The target is the PPIase FKBP-type domain of bovine peptidyl-prolyl cis-trans isomerase FKBP2: GDVLHMHYTGKLEDGTEFDSSLPQNQPFVFSLGTGQVIKGWDQGLLGMCEGEKRKLVIPSELGYGERGAPPKIPGGATLVFEVELLKIE

The starting binder is a 118-residue nanobody: EVQLVESGGGLVQPGGSLTLSCAASGFTFRIYNMAWYRQAPGKKRELVAGIDTDGDTDYMDSVKGRFTISRDNAKNSVYLQMNSLRAEDTAVYYCAALRIPRREYDYWGQGTLVTVSS

Predicted structure:
């Protein structure tokens, strides 16, 4: 339920970047554990401390599944996120 | 209040063209991936075209070469240019917004009807 402020860069397994919060310098803000984000984030960010960086490798079942998130995330894709926790509120 | 408002639907003959518009308000448009979906009666809602924050695009196979998705961040709008329309393109067209890594599309429009018939 904590509100996290995160920077992230997301890539497919082959290294293709599909999104990043860094170019806009605009952190992504969300409530952890509430279903606002993909399951791999809700599970993989537990216990993170302010200032921590983490790499998440998220199988499609915990990501966007067979639907994907077009155009850059195909169905069945494993997602690799590099994240940085900026602030917990 | 967040709104996605589609417009530009109507009745058109086969081979004709339409431009759909989707005006967004109430959220930071430029950081959202945008998509057009359509749903014909008795069919599942299907992705037609998507455009990400970098302007990269993707299309379902049946519309490639006929439809073009575009966005204008200054006007908070996404467009779908539909050329060489066919009867199978008849559907309600929906604009939708997703911010990765959100689990679901955050916002959906109410839809605009496109009918392609003689």

The target site is a pocket lined by Tyr8, Phe28, Ile38, Trp41, Tyr64 and Phe81, flanked by the acidic Asp19 and Asp42 and a loop carrying Pro70, Pro71 and Lys72. The nanobody's CDR3 reaches into the pocket, while its CDR2 lies against that loop. Numbering is sequential along each chain and follows no antibody scheme.

All structures and binding changes here are computed, not measured. Each round edits the best nanobody so far, called the reference.

Round 1. How does Asp52→Leu/Arg103→Tyr bind compared with the starting design?

Prediction: It binds more weakly. In the reference, binder Asp52 forms a salt bridge with target Lys72, and binder Arg103 forms another with target Asp42. Neither replacement carries a charge, which may explain the decline, but the variant has no reliable pose and the two edits cannot be judged separately.

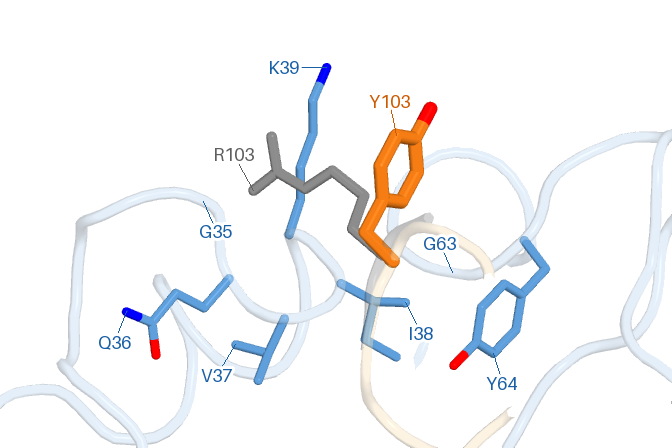
Arg103→Tyr near target Gln36, Val37 and Ile38, with the old side chain gray, the new one orange and target residues blue. Throughout, dashed lines are the polar contacts of just the one model drawn; only those that persist from model to model count as bonds in the text.

Round 2. Is binding lost with Asp54→Gly?

Prediction: No, binding improves, and this becomes the reference. Asp54 in CDR2 pairs with target Lys72, whereas glycine makes no steady contact. Elsewhere, binder Asn33 and Tyr105 gain contacts with target Pro70. With binder Asp52 and Asp56 already serving that lysine, a third acid may be redundant, and glycine may let the loop settle better.

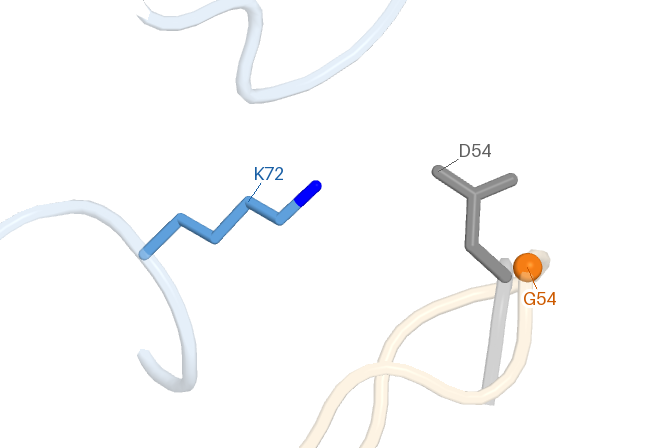
Asp54→Gly beside target Lys72.

Round 3. Is there any binding penalty from Ile31→Ser/Arg102→Asn?

Prediction: None; there is a bonus, and both edits carry forward. In CDR1, Ser31 replaces packing against target Gln24 and Gln26 with a hydrogen bond to Gln24. In CDR3, Asn102 gives up arginine's contact with target Phe28 but keeps the hydrogen bonds to Gln36 and Tyr64. Small polar side chains plausibly suit these glutamines, though either edit could be responsible.

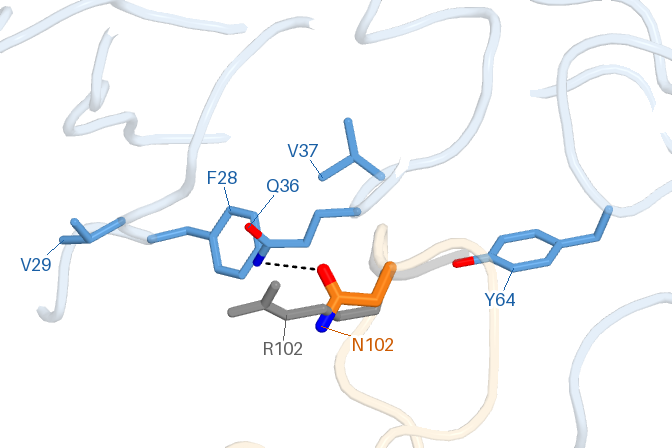
Arg102→Asn among target Phe28, Gln36 and Tyr64.

Round 4. Can Asp56→Ser be regarded as beneficial for engaging the target?

Prediction: No, it is detrimental, so Asp56 stays. This CDR2 aspartate rests against target Lys72 and forms a salt bridge with it, while serine offers only a hydrogen bond. Several CDR3 contacts shift too. Unlike the charge at binder position 54, this one appears useful.

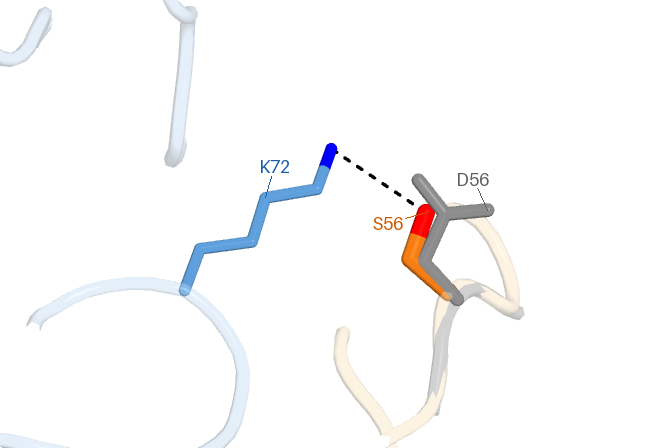
Asp56→Ser beside target Lys72.

Round 5. Would dropping Asn102→Tyr mean missing a better binder?

Prediction: No, drop it; binding declines sharply. Binder Asn102 hydrogen-bonds to target Gln36 and, through its backbone, to Tyr64. The tyrosine variant cannot be placed with confidence. Since the long but flexible arginine fits here, the trouble may be the ring's rigid bulk.

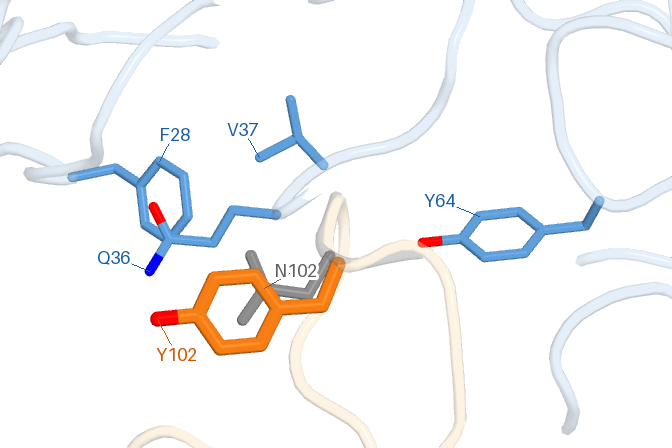
Asn102→Tyr with target Phe28, Gln36 and Tyr64.

Round 6. How does Ile100→Ala bind compared with the reference?

Prediction: It binds far more weakly and is set aside. Ile100 in CDR3 lies against target Phe18, Asp19 and Tyr64, with its backbone bonded to Tyr8. No dependable pose emerges with alanine, whose lone methyl probably leaves too much of that surface uncovered.

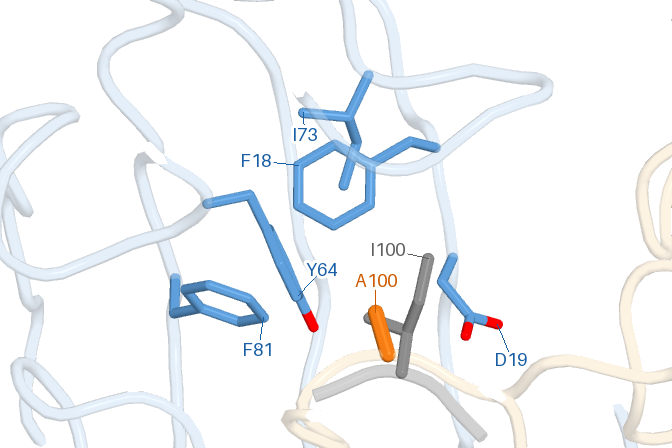
Ile100→Ala near target Phe18, Asp19 and Tyr64.

Round 7. Is binding lost with Tyr105→Phe?

Prediction: No, it improves slightly, and Phe105 joins the reference. Either ring at this CDR3 position sits against target Pro70. The hydroxyl seems dispensable beside a nonpolar proline, although the contacts do not explain the small gain.

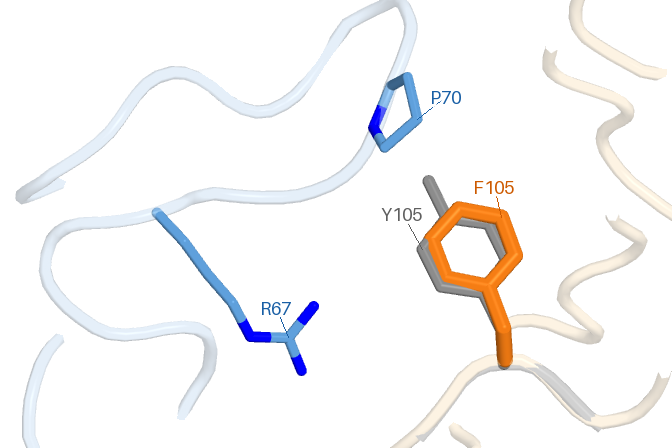
Tyr105→Phe beside target Arg67 and Pro70.

Round 8. Any binding penalty from Pro101→Ile?

Prediction: Yes, a large one, so proline stays. Binder Pro101 nestles among target Phe28, Ile38, Trp41 and Phe81, and its backbone hydrogen-bonds to Ile38 and Tyr64. Isoleucine is also hydrophobic, yet gives no convincing complex. The pocket likely favors proline's compact ring and constrained backbone, as befits an enzyme that acts on prolyl bonds.

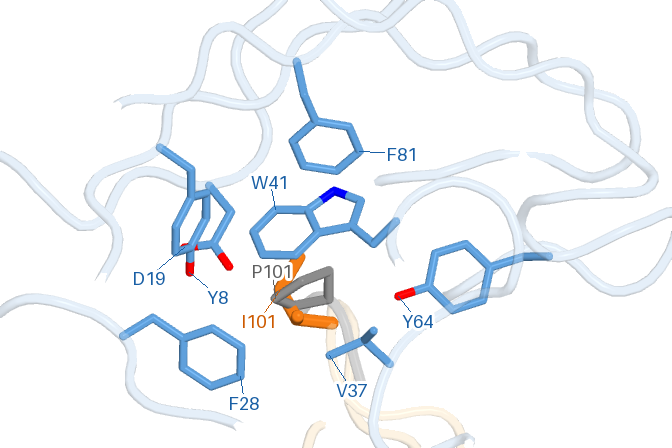
Pro101→Ile among target Phe28, Trp41, Tyr64 and Phe81.

Round 9. Can Asn102→Trp be counted as beneficial?

Prediction: No, it is strongly detrimental, and Asn102 remains. The asparagine's hydrogen bonds to target Gln36 and Tyr64 give way to an uncertain pose. As with tyrosine, a broad aromatic ring may crowd the pocket's rim.

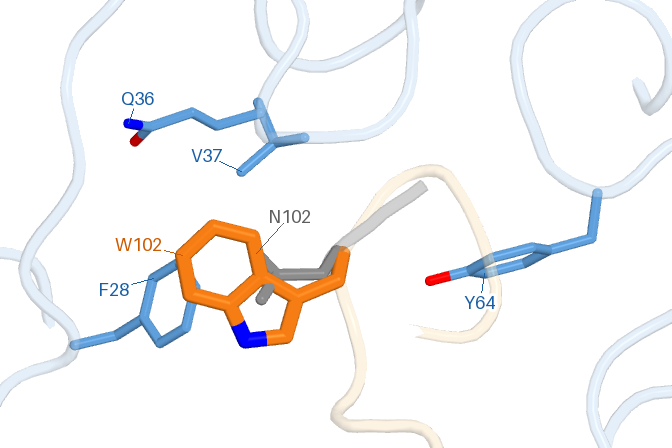
Asn102→Trp near target Phe28, Gln36 and Tyr64.

Round 10. Would passing over Asn102→Arg/Arg103→Tyr cost us a better binder?

Prediction: No, binding declines, and the reference stands. Binder Arg102 keeps the backbone bond to target Tyr64 but lacks the bond to Gln36. Binder Tyr103 leans on target Ile38, Tyr64 and Arg67, giving up the salt bridge to Asp42 and the hydrogen bonds to Gln36 and Val37. The new packing apparently cannot repay these combined polar losses.

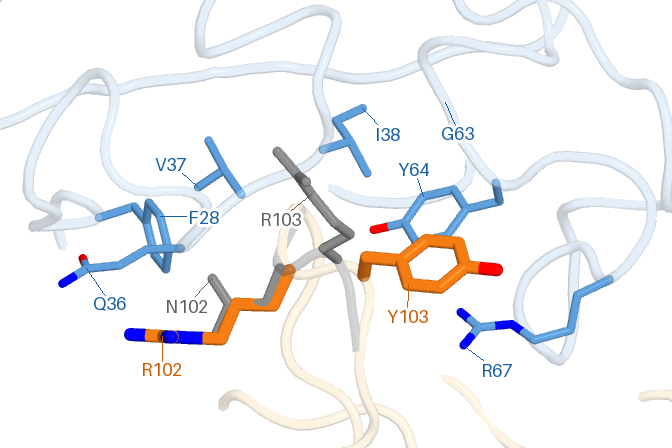
Asn102→Arg/Arg103→Tyr with target Gln36, Ile38, Tyr64 and Arg67.

Round 11. How does Thr53→Arg/Thr57→Met compare with the reference?

Prediction: It binds about as well, and neither edit is kept. In CDR2, Thr53 only grazes target Asp19, whereas arginine forms a salt bridge with it and hydrogen-bonds to target Tyr8, Gln24 and the Ser20 backbone. Binder position 57 hardly reaches target Pro71 either way. The added contacts bring no net gain, perhaps because ordering long side chains and stripping away their water has a cost.

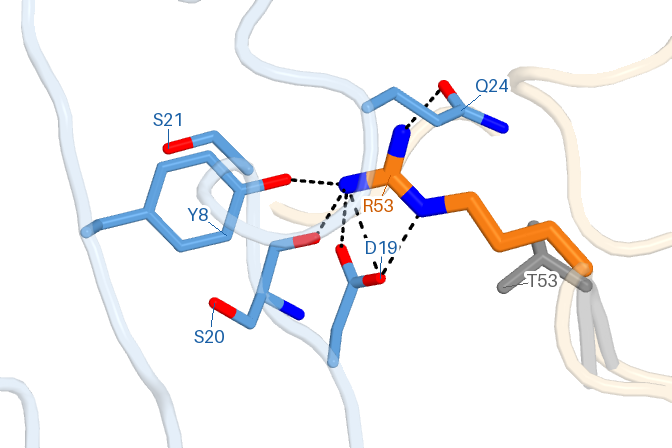
Thr53→Arg near target Tyr8, Asp19, Ser20 and Gln24.

Round 12. Is binding lost with Asp56→Phe/Pro101→Leu?

Prediction: Yes, binding falls steeply, and both edits are discarded. Binder Leu101 still occupies the pocket and keeps both backbone hydrogen bonds. Binder Phe56 lies against target Pro71 and Lys72, but the lysine loses its salt bridges to binder positions 56 and 52. Lost charge pairing and lost proline rigidity may both contribute.

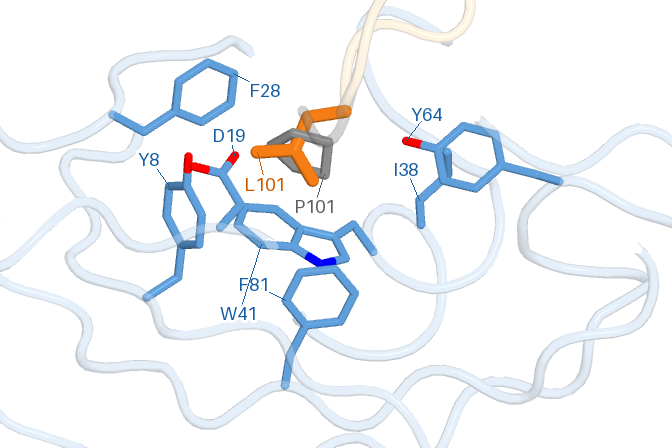
Pro101→Leu among target Tyr8, Phe28, Trp41 and Phe81.

Round 13. Does Pro101→His/Arg103→Glu carry a binding penalty?

Prediction: Yes, a heavy one, leaving the reference unchanged. There is no trustworthy pose, so we must reason from the old contacts. Histidine would bring a larger, polar ring into the proline's hydrophobic pocket, and glutamate would face target Asp42 with a like charge. Either could be damaging.

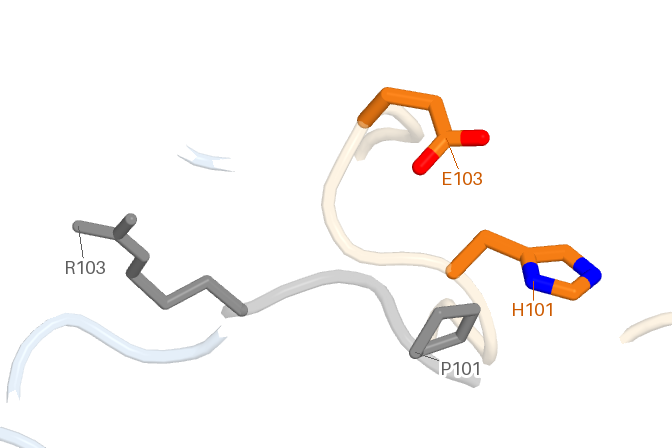
Pro101→His/Arg103→Glu, with the old binder laid onto the new pose and no target residue near enough to draw.

Round 14. Is Asp58→Phe/Arg103→Tyr beneficial for engaging the target?

Prediction: No, it is highly detrimental and is not kept. Phe58 in CDR2 touches target Pro71, as aspartate does. Binder Tyr103 meets target Ile38 and Tyr64 but again forfeits the Asp42 salt bridge, while binder Asn33 and Phe105 lose hold of target Pro70. The harm may therefore be spread across both pocket and loop.

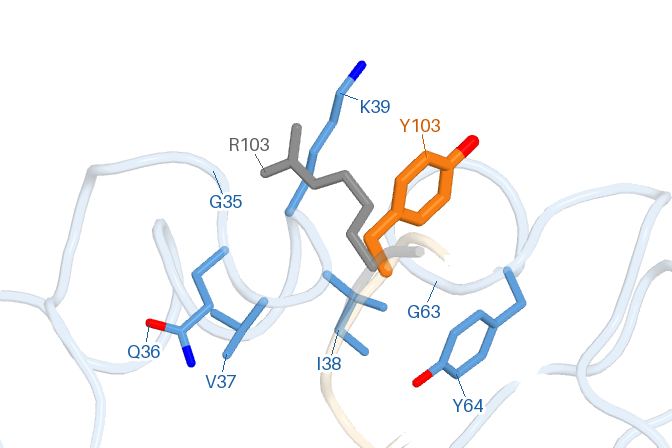
Arg103→Tyr beside target Gln36, Ile38 and Tyr64.

Round 15. If we drop Ile100→Val, do we miss a better binder?

Prediction: No, drop it; binding weakens greatly. Valine is just one carbon short of the isoleucine that fits against target Phe18, Asp19 and Tyr64, yet its complex is poorly defined. Together with alanine, this suggests that the position needs isoleucine's full reach.

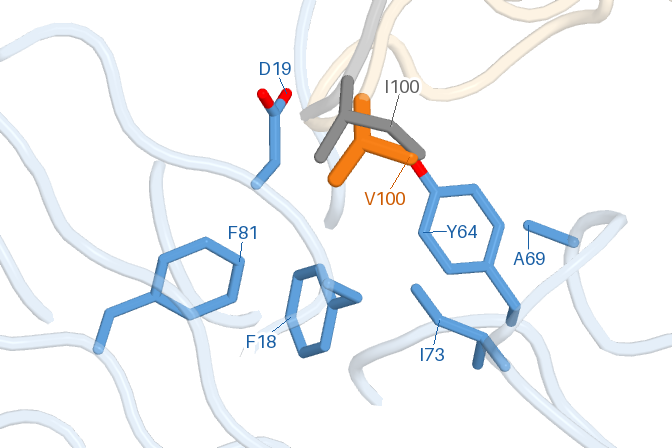
Ile100→Val near target Phe18, Asp19 and Tyr64.

Round 16. How does Asn33→Val/Thr53→Lys bind compared with the reference?

Prediction: It binds more tightly and becomes the reference. In CDR1, Val33 exchanges a hydrogen bond to the backbone of target Pro70 for packing against that residue. Binder Lys53 turns a glancing contact with target Asp19 into a salt bridge and bonds to the Ser20 backbone. Both look chemically well matched, but this round cannot divide the credit.

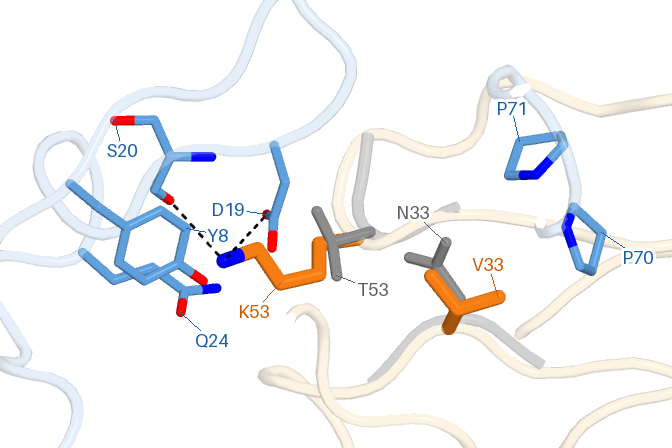
Asn33→Val/Thr53→Lys with target Asp19, Ser20 and Pro70.

Round 17. Is binding lost with Ile51→Arg?

Prediction: Yes, it drops sharply, so Ile51 stays. This CDR2 residue only brushes target Pro71, and the arginine variant has no reliable placement, so contacts do not explain the result. A charge here might disturb the nanobody's own packing beneath the loop.

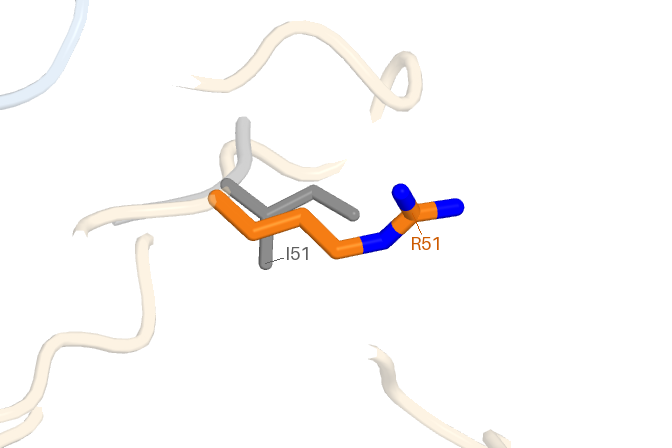
Ile51→Arg, with no target residue close enough to show.

Round 18. Any binding penalty from Val33→Asn?

Prediction: Yes, a penalty, and valine is retained. Asparagine recovers its hydrogen bond to the backbone of target Pro70 but loses the packing. Because binder Lys53 stays in place, this reversal isolates a benefit from Val33, probably its nonpolar fit against the proline.

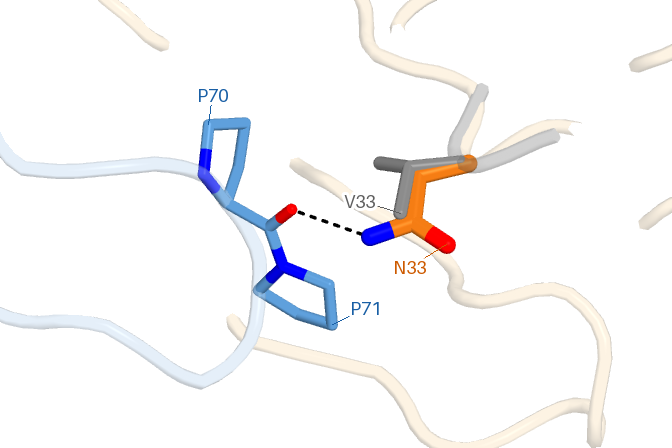
Val33→Asn beside target Pro70 and Pro71.

Round 19. Can Ile100→Glu be regarded as beneficial?

Prediction: No, it is severely detrimental, and isoleucine stays. The variant yields no credible pose. Where isoleucine covers target Phe18 and Asp19, glutamate would put a negative charge beside a nonpolar ring and another acid, a likely mismatch with both.

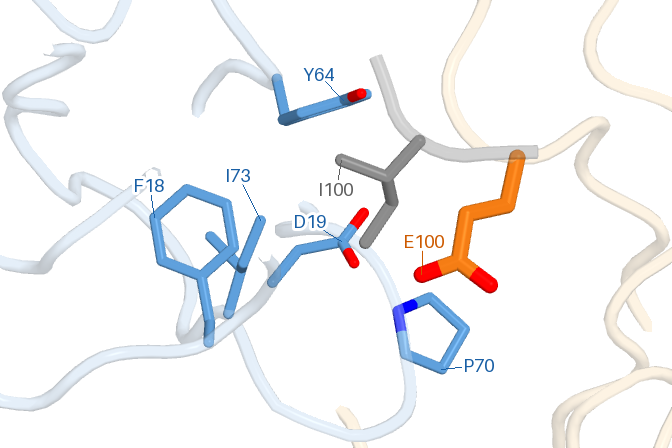
Ile100→Glu near target Phe18, Asp19 and Tyr64.

The best design overall comes from round 16 and carries Ile31→Ser/Asn33→Val/Thr53→Lys/Asp54→Gly/Arg102→Asn/Tyr105→Phe. Its modelled interface is confident, and it is predicted to bind far better than the start.

Its sequence is: EVQLVESGGGLVQPGGSLTLSCAASGFTFRSYVMAWYRQAPGKKRELVAGIDKGGDTDYMDSVKGRFTISRDNAKNSVYLQMNSLRAEDTAVYYCAALRIPNREFDYWGQGTLVTVSS

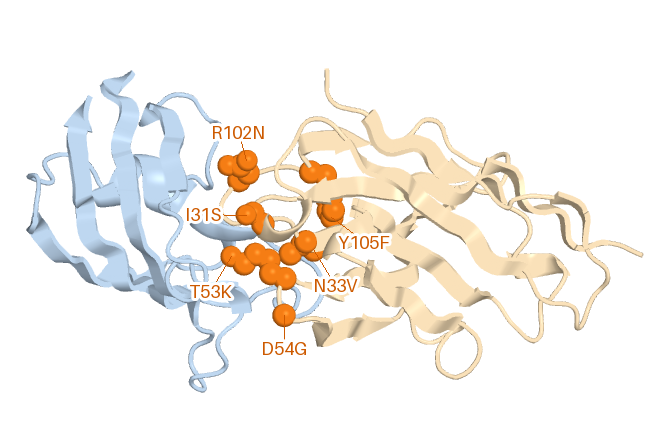
The final complex, with the target pale blue, the binder pale orange and side chains that differ from the start as orange spheres.

So what does this target want from a binder? In CDR3, the predictions favor isoleucine at 100 against target Phe18, proline at 101 in the aromatic pocket, and a small polar residue such as asparagine at 102 beside target Gln36. They also favor binder Arg103 paired with target Asp42, although that arginine is never edited alone.

Around the pocket, they favor nonpolar side chains, binder Val33 and Phe105, against target Pro70. Target Lys72 is best met by an acid at binder position 56 and probably 52, with glycine at 54. Binder Ser31 and Lys53 suit their polar neighbors, but their individual benefits are unproven.

The predictions argue against shortening or charging binder position 100, replacing Pro101, putting aromatic rings at 102, removing the charge at 56 or probably 103, and placing arginine at 51. Throughout, they appear to reward a close fit of shape and chemistry more than added contacts.